# Designing a minibinder against the acetolactate synthase small subunit

The target is the acetolactate synthase small subunit from Solitalea.

Target sequence: MEKLYTISVFTENNIGLLNRLTIIFTRRRINIESLTVSETEKKGISRFTIVVKCTEDMSRKLVQQINKVIEVLIAYAYDADNMIFSEVAIYKVNIEDPAKLTPIINLANEHGARVMYMEPGFTALEKTGTIEDLMSFYDLLKPFGLLEFVHSGRIAIHKQRIPAHELYHAEELTEYEQVLN

Starting binder: SVTLSLRFSIGPHGASALIAVGRRVELTIFRSDGSDEEARAAKQALIARAERRYEEAKRERER

Computed backbone of the complex, before any changes:
């Protein structure tokens, strides 16, 4: 049974690491739904958030292989039920007809979206939420003349505090446990 | 800090990839009706382009 899994990967910064990590998925014929990476609050440490649809067994194999990469500090996977996650979307909407503006602004306010840019002819709205939330708002905007729609990949954190002994490879867990305790 | 986001989707017009680095966004539609190897190679090429843009954006941010 295939499910959506989110894999978090903490790495040292290194050129070409994005490509090396994604090859692991490509060679196994696993489709990456989305990938997001940025530096964490700790200098020199980046966090990847990778969303894939696969079996539970495959998710474990992917995580095991990712953890063998020397620049990877730790990787783990969990399904959507065990995390807090969000995406950001931007919607470009046609407002050449000025009568459309008030209904669009009302929709934005009702759905927690904000106007991020406006000029004659179009407005850009920003919204955060789950992909389901973002697609629902997409459908509400569509009748007004949706010119563009983009959304980021998922960012996620775990719902529960992860025990220190589960955060790194076995060899690293002893040192990390001392820092966390 | 600069964020890279990649999103791959399959829709009525074929496969597509969205590459977002910071506030700059690129949408690329690519053929998904070729061989599996061709589709994987195309995806990997898009990932490599995304990585170059991400590294360039980080360098510009640091200036």
């Amino acid at each position: 049974m295939e499910k959506l899994y989110t894999i978090s990967v903490f790495t040292e910064n290194n050129i070409g690491l994005l490509n090396r990590l994604t090859i692991i998925f490509t060679r196994r014929r696993i489709n990456i739904e989305s990938l997001t990476v940025s530096e964490t609050e700790k200098k020199g440490i980046s966090r990847f958030t990778i969303v894939v649809k696969c079996t539970e067994d495959m998710s474990r194999k992917l995580v095991q292989q990712i953890n063998k990469v020397i620049e990877v500090l730790i990787a783990y996977a969990y399904d959507a039920d065990n995390m807090i996650f969000s995406e950001v979307a931007i919607y470009k909407v046609n407002i050449e007809d000025p009568a459309k503006l008030t209904p669009i602004i009302n929709l934005a306010n009702e759905h927690g979206a904000r106007v991020m840019y406006m000029e004659p002819g179009f407005t850009a709205l920003e919204k955060t939420g789950t992909i389901e939330d973002l697609m629902s708002f997409y459908d509400l905007l569509k009748p007004f003349g949706l010119l563009e729609f983009v959304h980021s990949g998922r960012i996620a954190i775990h719902k529960q505090r992860i025990p220190a002994h589960e955060l790194y490879h076995a060899e690293e867990l002893t040192e990390y446990e001392q820092v966390l305790n | 800090s600069v964020t890279l986001s990649l999103r791959f989707s399959i829709g009525p017009h074929g496969a597509s990839a969205l590459i977002a680095v910071g506030r700059r966004v690129e949408l690329t539609i690519f053929r998904s009706d070729g061989s599996d190897e061709e589709a994987r190679a195309a995806k990997q090429a898009l990932i490599a382009r995304a990585e170059r843009r991400y590294e360039e954006a980080k360098r510009e941010r640091e200036r």

All structures here are computed, and each effect reflects how a modelled interface is rated, not a measurement.

## The first strand and the helix

Trial 1 combines Leu4Phe, Leu18Asp and Lys43Ser, and is expected to hurt. In the starting design, the binder's Leu4 rests against target Leu18 and Val37, its own Leu18 touches target Val150, and Lys43 hydrogen-bonds to target Asn31. The variant has no reliable placement. A bulkier ring or a charge beside Val150 could be responsible.

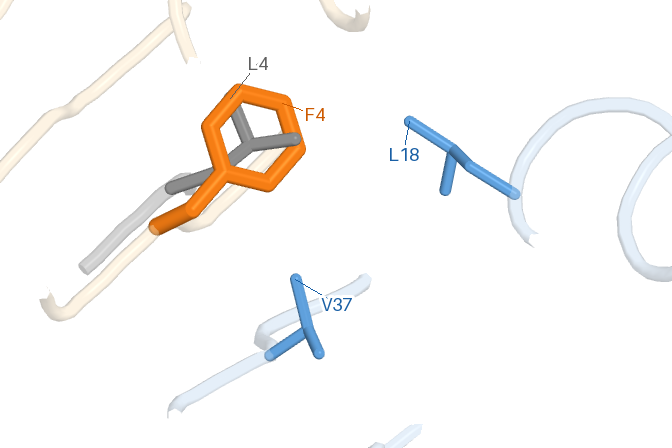
Leu4Phe beside target Leu18 and Val37, with the old side chain gray, the new one orange and target residues blue. Throughout, dashed lines are the polar contacts of just the one model drawn; the description keeps to bonds found in a majority of the models.

Trial 2, Lys43Leu with Lys58Arg, is expected to help and becomes the parent. Leu43 gives up the bond to target Asn31 and only grazes Thr26. Where Lys58 had no stable partner, Arg58 forms a salt bridge with target Glu39, and binder Phe8 also settles against target Thr22 and Thr26. Arginine's longer reach is a plausible contributor, though neither substitution is tested alone.

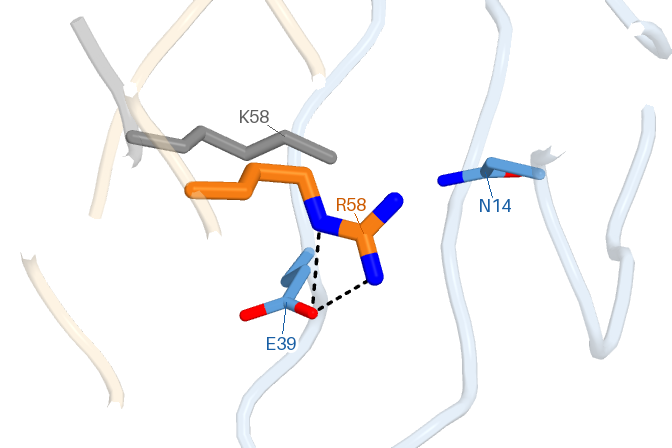
Lys58Arg with target Asn14 and Glu39.

Trial 3 makes Ser5Arg, Gly14Ser and Tyr54Phe, which are expected to hurt. In the parent, Ser5 brushes target Leu35 and Thr36, Gly14 has no lasting contact, and Tyr54 leans on target Val37. Arginine may be too large beside the paired strands, but the variant's position is too uncertain to tell.

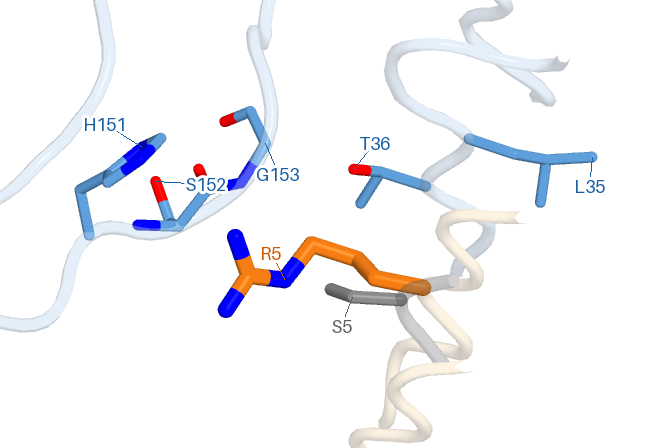
Ser5Arg, overlaid on the earlier pose, with target Leu35, Thr36 and His151 to Gly153.

In trial 4, Phe8Glu, Glu51Gln and Glu55Arg are expected to hurt badly. Phe8 normally covers target Thr22, Thr26, Asn31 and Ile32, while Glu51 hydrogen-bonds to the target backbone from Gly16 to Asn19. Glu55 only skims target Asn14 and Ile15. No dependable complex emerges, perhaps because a charge replaces a sheltered ring just as Glu51 loses its own charge.

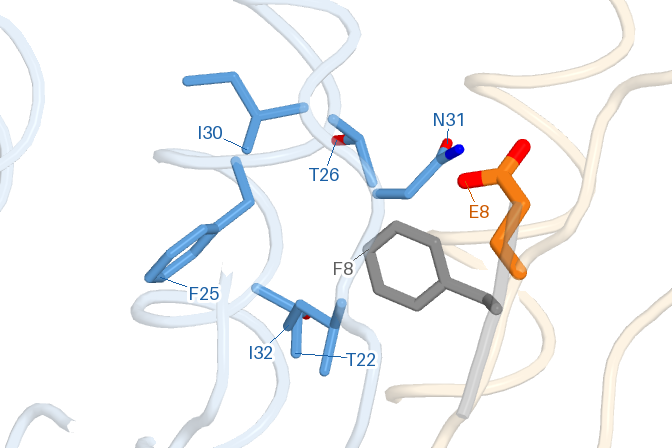
Phe8Glu, overlaid on the earlier pose, with target Thr22, Phe25, Thr26 and Ile30 to Ile32.

Trial 5 pairs Ile10Arg with the reversion Leu43Lys and is expected to hurt. The parent's Ile10 lies against target Thr26 and bonds through its backbone to Asn31; Leu43 sits at the fringe of Thr26. The variant cannot be placed with confidence. Both substitutions put positive charge near a target region containing Arg29, which may be unfavorable.

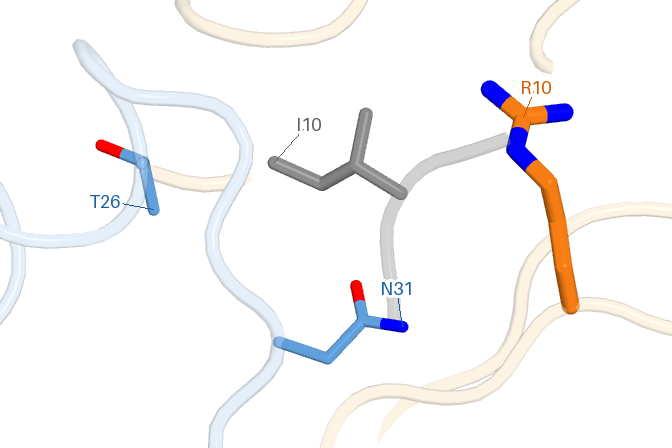
Ile10Arg, overlaid on the earlier pose, with target Thr26 and Asn31.

Ala48Val and Tyr54Phe, in trial 6, are expected to hurt. Ala48 lies just within reach of target Asn19, and Tyr54 meets target Val37. With the docking unresolved, the cause could be valine's branching, which suits a helix poorly, or the missing tyrosine hydroxyl.

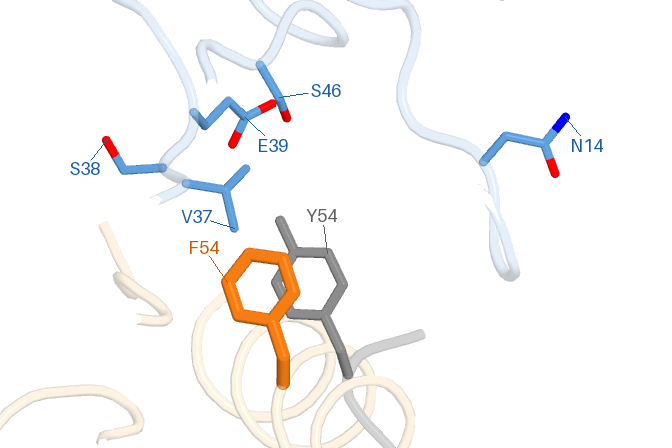
Tyr54Phe with target Asn14, Val37 to Glu39 and Ser46.

Trial 7 introduces Leu4Phe and Phe8Ile, and is expected to hurt severely. Leu4 and Phe8 sit at opposite ends of the strand pairing, with backbone bonds to target Val37 and Ile32 respectively. Both replacements are hydrophobic, yet the model finds no convincing arrangement, suggesting that shape matters at one or both sites.

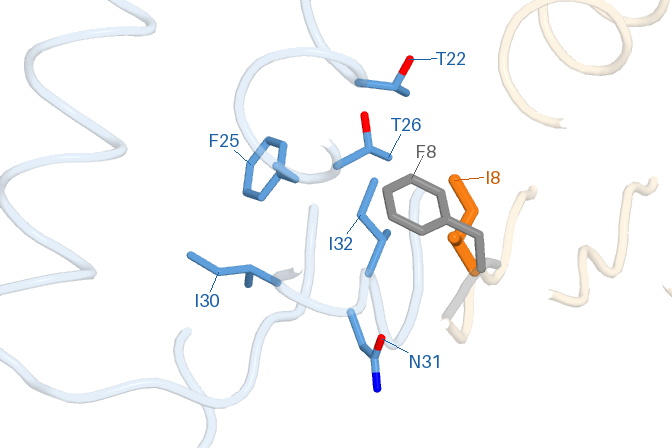
Phe8Ile with target Thr22, Phe25, Thr26 and Ile30 to Ile32.

For trial 8, Arg7Lys, Gln44Asn and Glu51Val are expected to hurt greatly. Arg7 contacts target Glu33 and hydrogen-bonds to His151, and Gln44 bonds to target Thr22 and Thr26. Lysine and asparagine have less reach, and valine cannot reproduce Glu51's side-chain hydrogen bonds. Any of these could explain why the binder's placement becomes uncertain.

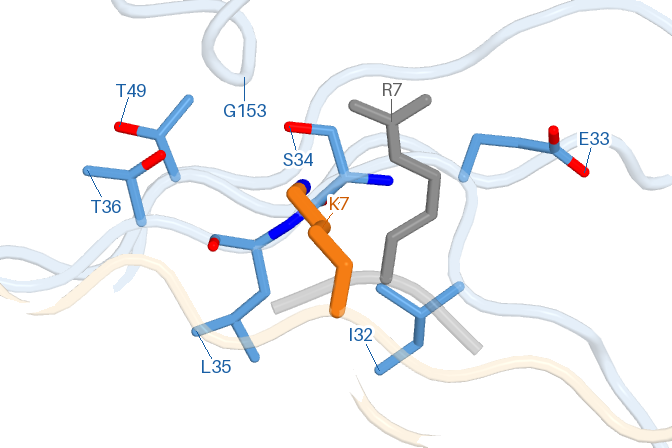
Arg7Lys, overlaid on the earlier pose, with target Ile32 to Thr36, Thr49 and Gly153.

## Around and behind the contact face

Trial 9 brings in Leu18Val, Leu27His and Asp33Glu, which are expected to help and are carried forward. None of these binder positions touches the target consistently before or after, so the contacts leave the gain unexplained.

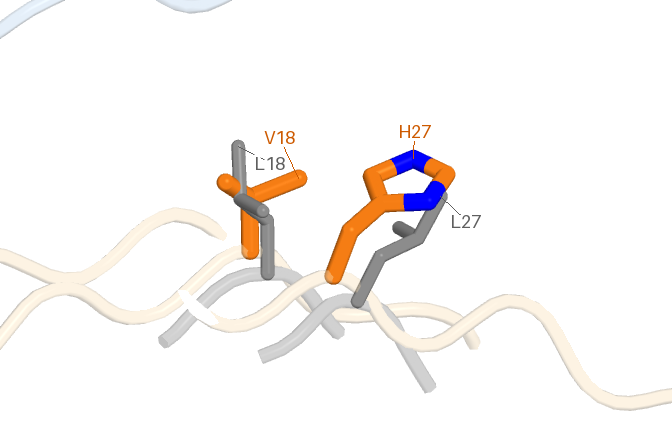
Leu27His and Leu18Val, with no target residue near enough to draw.

Trial 10, Ile29Thr with Ala57Leu, is expected to help and supplies the next parent. Neither the third-strand position nor the helix position has a steady target partner in either form. An effect on the binder's own fold is possible but unproven.

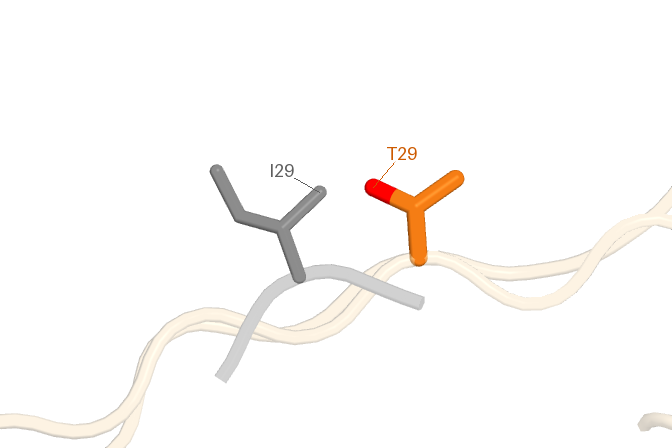
Ile29Thr, with no target residue close enough to show.

## The face against the target's helix and strand

In trial 11, Ile10Glu and Arg40Ala are expected to hurt. Ile10 had touched target Arg29 and bonded to Asn31, and Arg40 had rested on target Thr26; neither replacement holds a contact. Binder Phe8 also loses target Thr22, Thr26 and Asn31. Gains at binder positions 3, 5 and 6 apparently fail to offset this loosening, and Glu10 finds no salt bridge with Arg29.

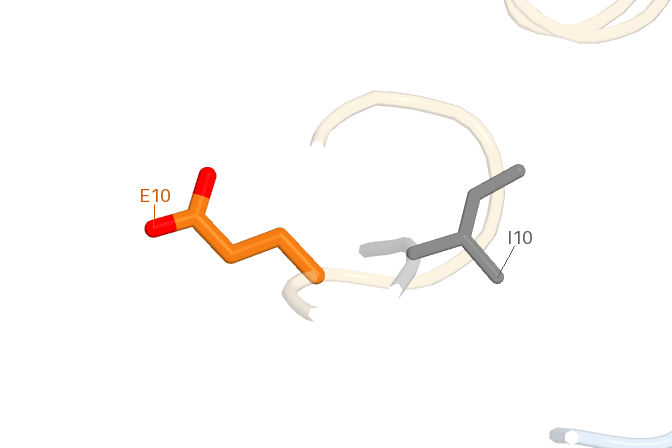
Ile10Glu, with the old binder overlaid on the new pose and no target residue in drawing range.

Trial 12 combines His27Asn and Glu51Gln and is expected to hurt. Position 27 has no steady contact either way. Gln51 still lies against target Gly16 and Leu18, but its hydrogen bonds go to the backbone of Asn14 and Leu18 instead of spanning Gly16 to Asn19. A target helix begins here, and its exposed backbone NH groups probably suit a carboxylate better than a neutral amide.

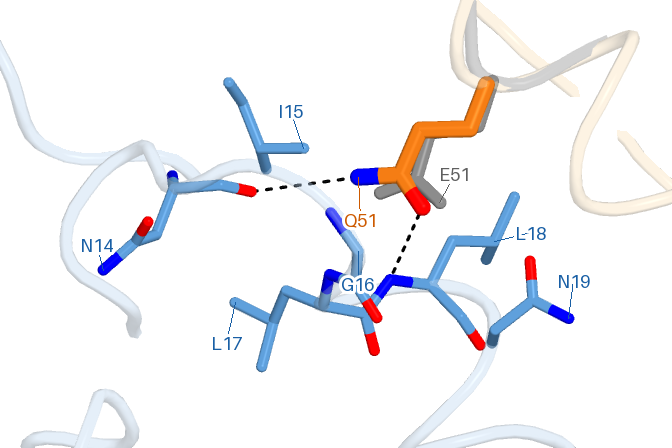
Glu51Gln with target Asn14 to Asn19.

Arg7Asn, Gln44Thr and Ile47Thr make up trial 13 and are expected to hurt substantially. In the parent, Arg7 reaches target Glu33 and His151, Gln44 bonds to target Asn19, Thr22 and Thr26, and Ile47 meets target Leu18 and Thr22. The variant lacks a trustworthy pose, plausibly because shorter side chains weaken the strand and helix contacts together.

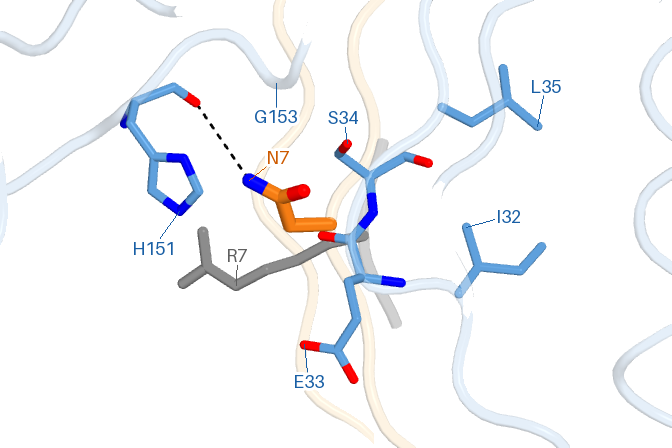
Arg7Asn with target Ile32 to Leu35, His151 and Gly153.

Trial 14, Leu6Glu with Ile47Leu, is expected to hurt sharply. Leu6 pairs with the backbone of target Leu35 and nestles against its side chain, while Ile47 covers target Leu18 and Thr22. No reliable complex is predicted. Burying a charge in this hydrophobic patch is the likelier problem, although the altered branching at position 47 may contribute.

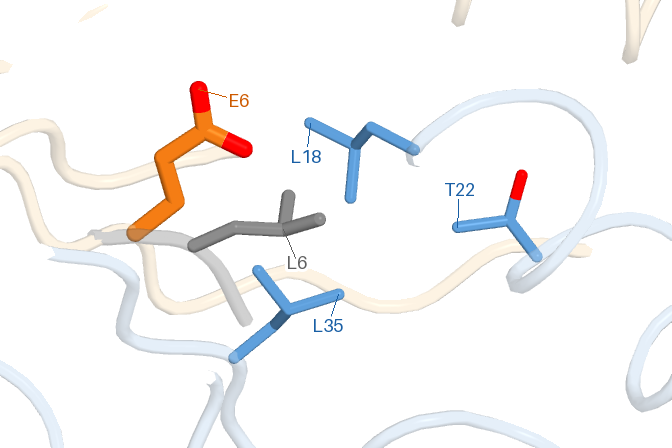
Leu6Glu with target Leu18, Thr22 and Leu35.

## The binder's framework and strand pairing

Trial 15 makes Gly14Ser and Leu46Phe; the pair is expected to help greatly and passes into the parent. Neither position contacts the target steadily, before or after. Elsewhere, binder Ser5 gains a hydrogen bond to target Thr36, and Arg7 bonds to the backbone of target Glu33 and touches Ser34, while some contacts with target Asn31 and Arg29 disappear. The substitutions may seat the first strand better indirectly. Since Gly14Ser also appears in trial 3, it may not have caused that loss.

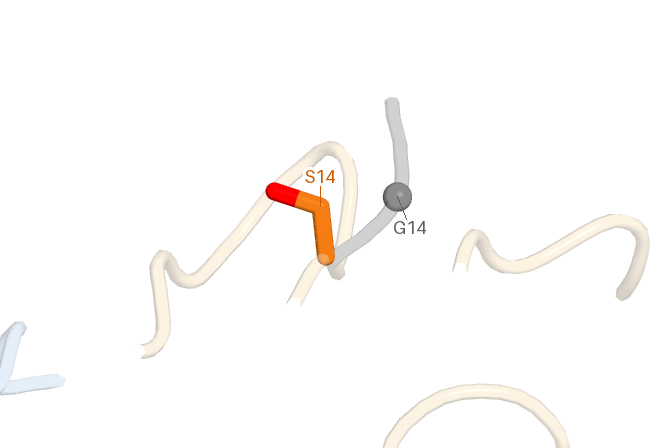
Gly14Ser, with the old binder overlaid on the new pose and no target residue near enough to show.

In trial 16, Val2Thr and Glu51Asp are expected to hurt considerably. Position 2 remains marginal, skimming target Val37 and Ser38 and now Glu39. Asp51 keeps the charge and still touches target Leu18, but bonds only to Gly16. Binder Arg7 also loses its salt bridge to target Glu87, and Phe8 its contact with target Phe25. Read alongside trial 12, this suggests that position 51 needs length as well as charge.

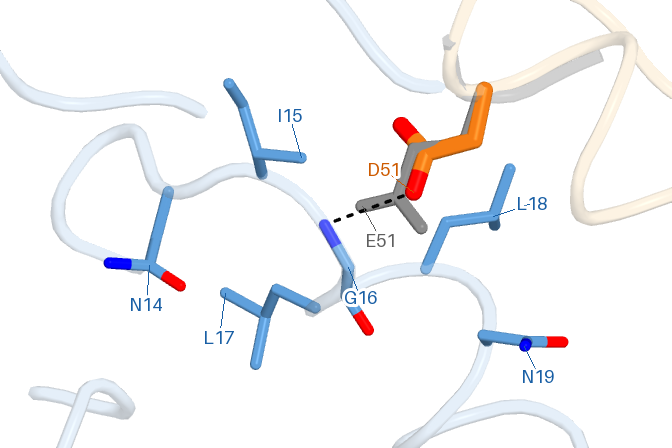
Glu51Asp with target Asn14 to Asn19.

Trial 17 pairs Ser5His with Leu6Tyr and is expected to hurt heavily. His5 trades the bond to target Thr36 for a contact with Ser38. Tyr6 leaves target Leu35 and takes over Leu4's pairing with Val37, while Phe8 moves to Leu35. The strand has slipped by two residues, possibly because the larger side chains do not fit the original register.

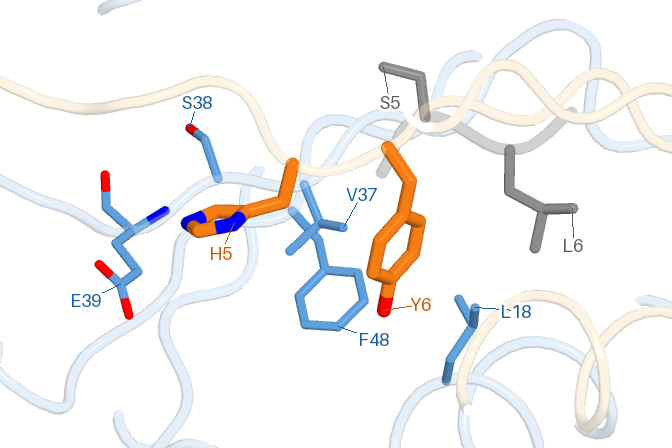
Leu6Tyr and Ser5His, with the old binder overlaid on the new pose, beside target Leu18, Val37 to Glu39 and Phe48.

## What the target wants

The best design comes from trial 15 and is predicted to be far better than the start, with a confidently modelled interface. It carries Gly14Ser, Leu18Val, Leu27His, Ile29Thr, Asp33Glu, Lys43Leu, Leu46Phe, Ala57Leu and Lys58Arg.

Final binder: SVTLSLRFSIGPHSASAVIAVGRRVEHTTFRSEGSDEEARAALQAFIARAERRYEELRRERER

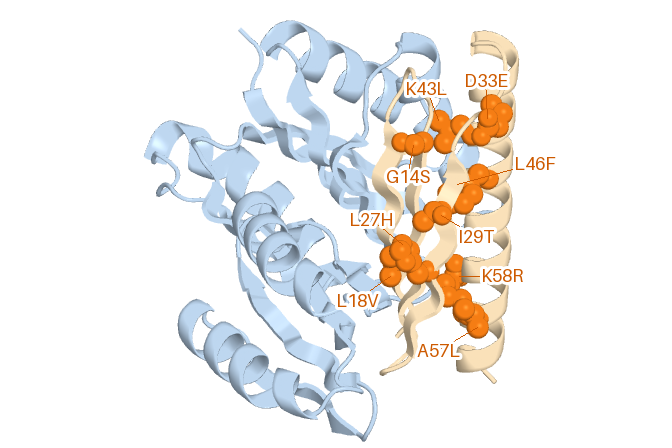
The final complex, with the target pale blue, the binder pale orange and side chains that differ from the start as orange spheres.

Because every trial changes several residues, preferences at single positions are inferences. The predictions favor a binder strand paired with target Ile32 to Val37. It carries leucines at positions 4 and 6 against target Leu18, Leu35 and Val37, and an aromatic Phe8 against target Thr22, Phe25 and Thr26. Between these, a small Ser5 bonds to target Thr36 and a long Arg7 reaches Glu33, Glu87 and His151. A hydrophobic Ile10 covers target Thr26 and Arg29.

On the binder's helix, the predictions favor Glu51 at the target's Gly16 to Asn19 backbone and Gln44 bonding to Asn19, Thr22 and Thr26. Ile47 provides nonpolar contact with target Leu18 and Thr22, Tyr54 with Val37, and Arg58 supplies a positive charge for Glu39.

They disfavor charges at binder positions 6, 8 and 10, extra bulk at 4 to 6, shorter side chains at 7, 44 and 51, and a neutral residue at 51. The predicted gains come from keeping these central contacts intact while varying the rim and the framework behind them.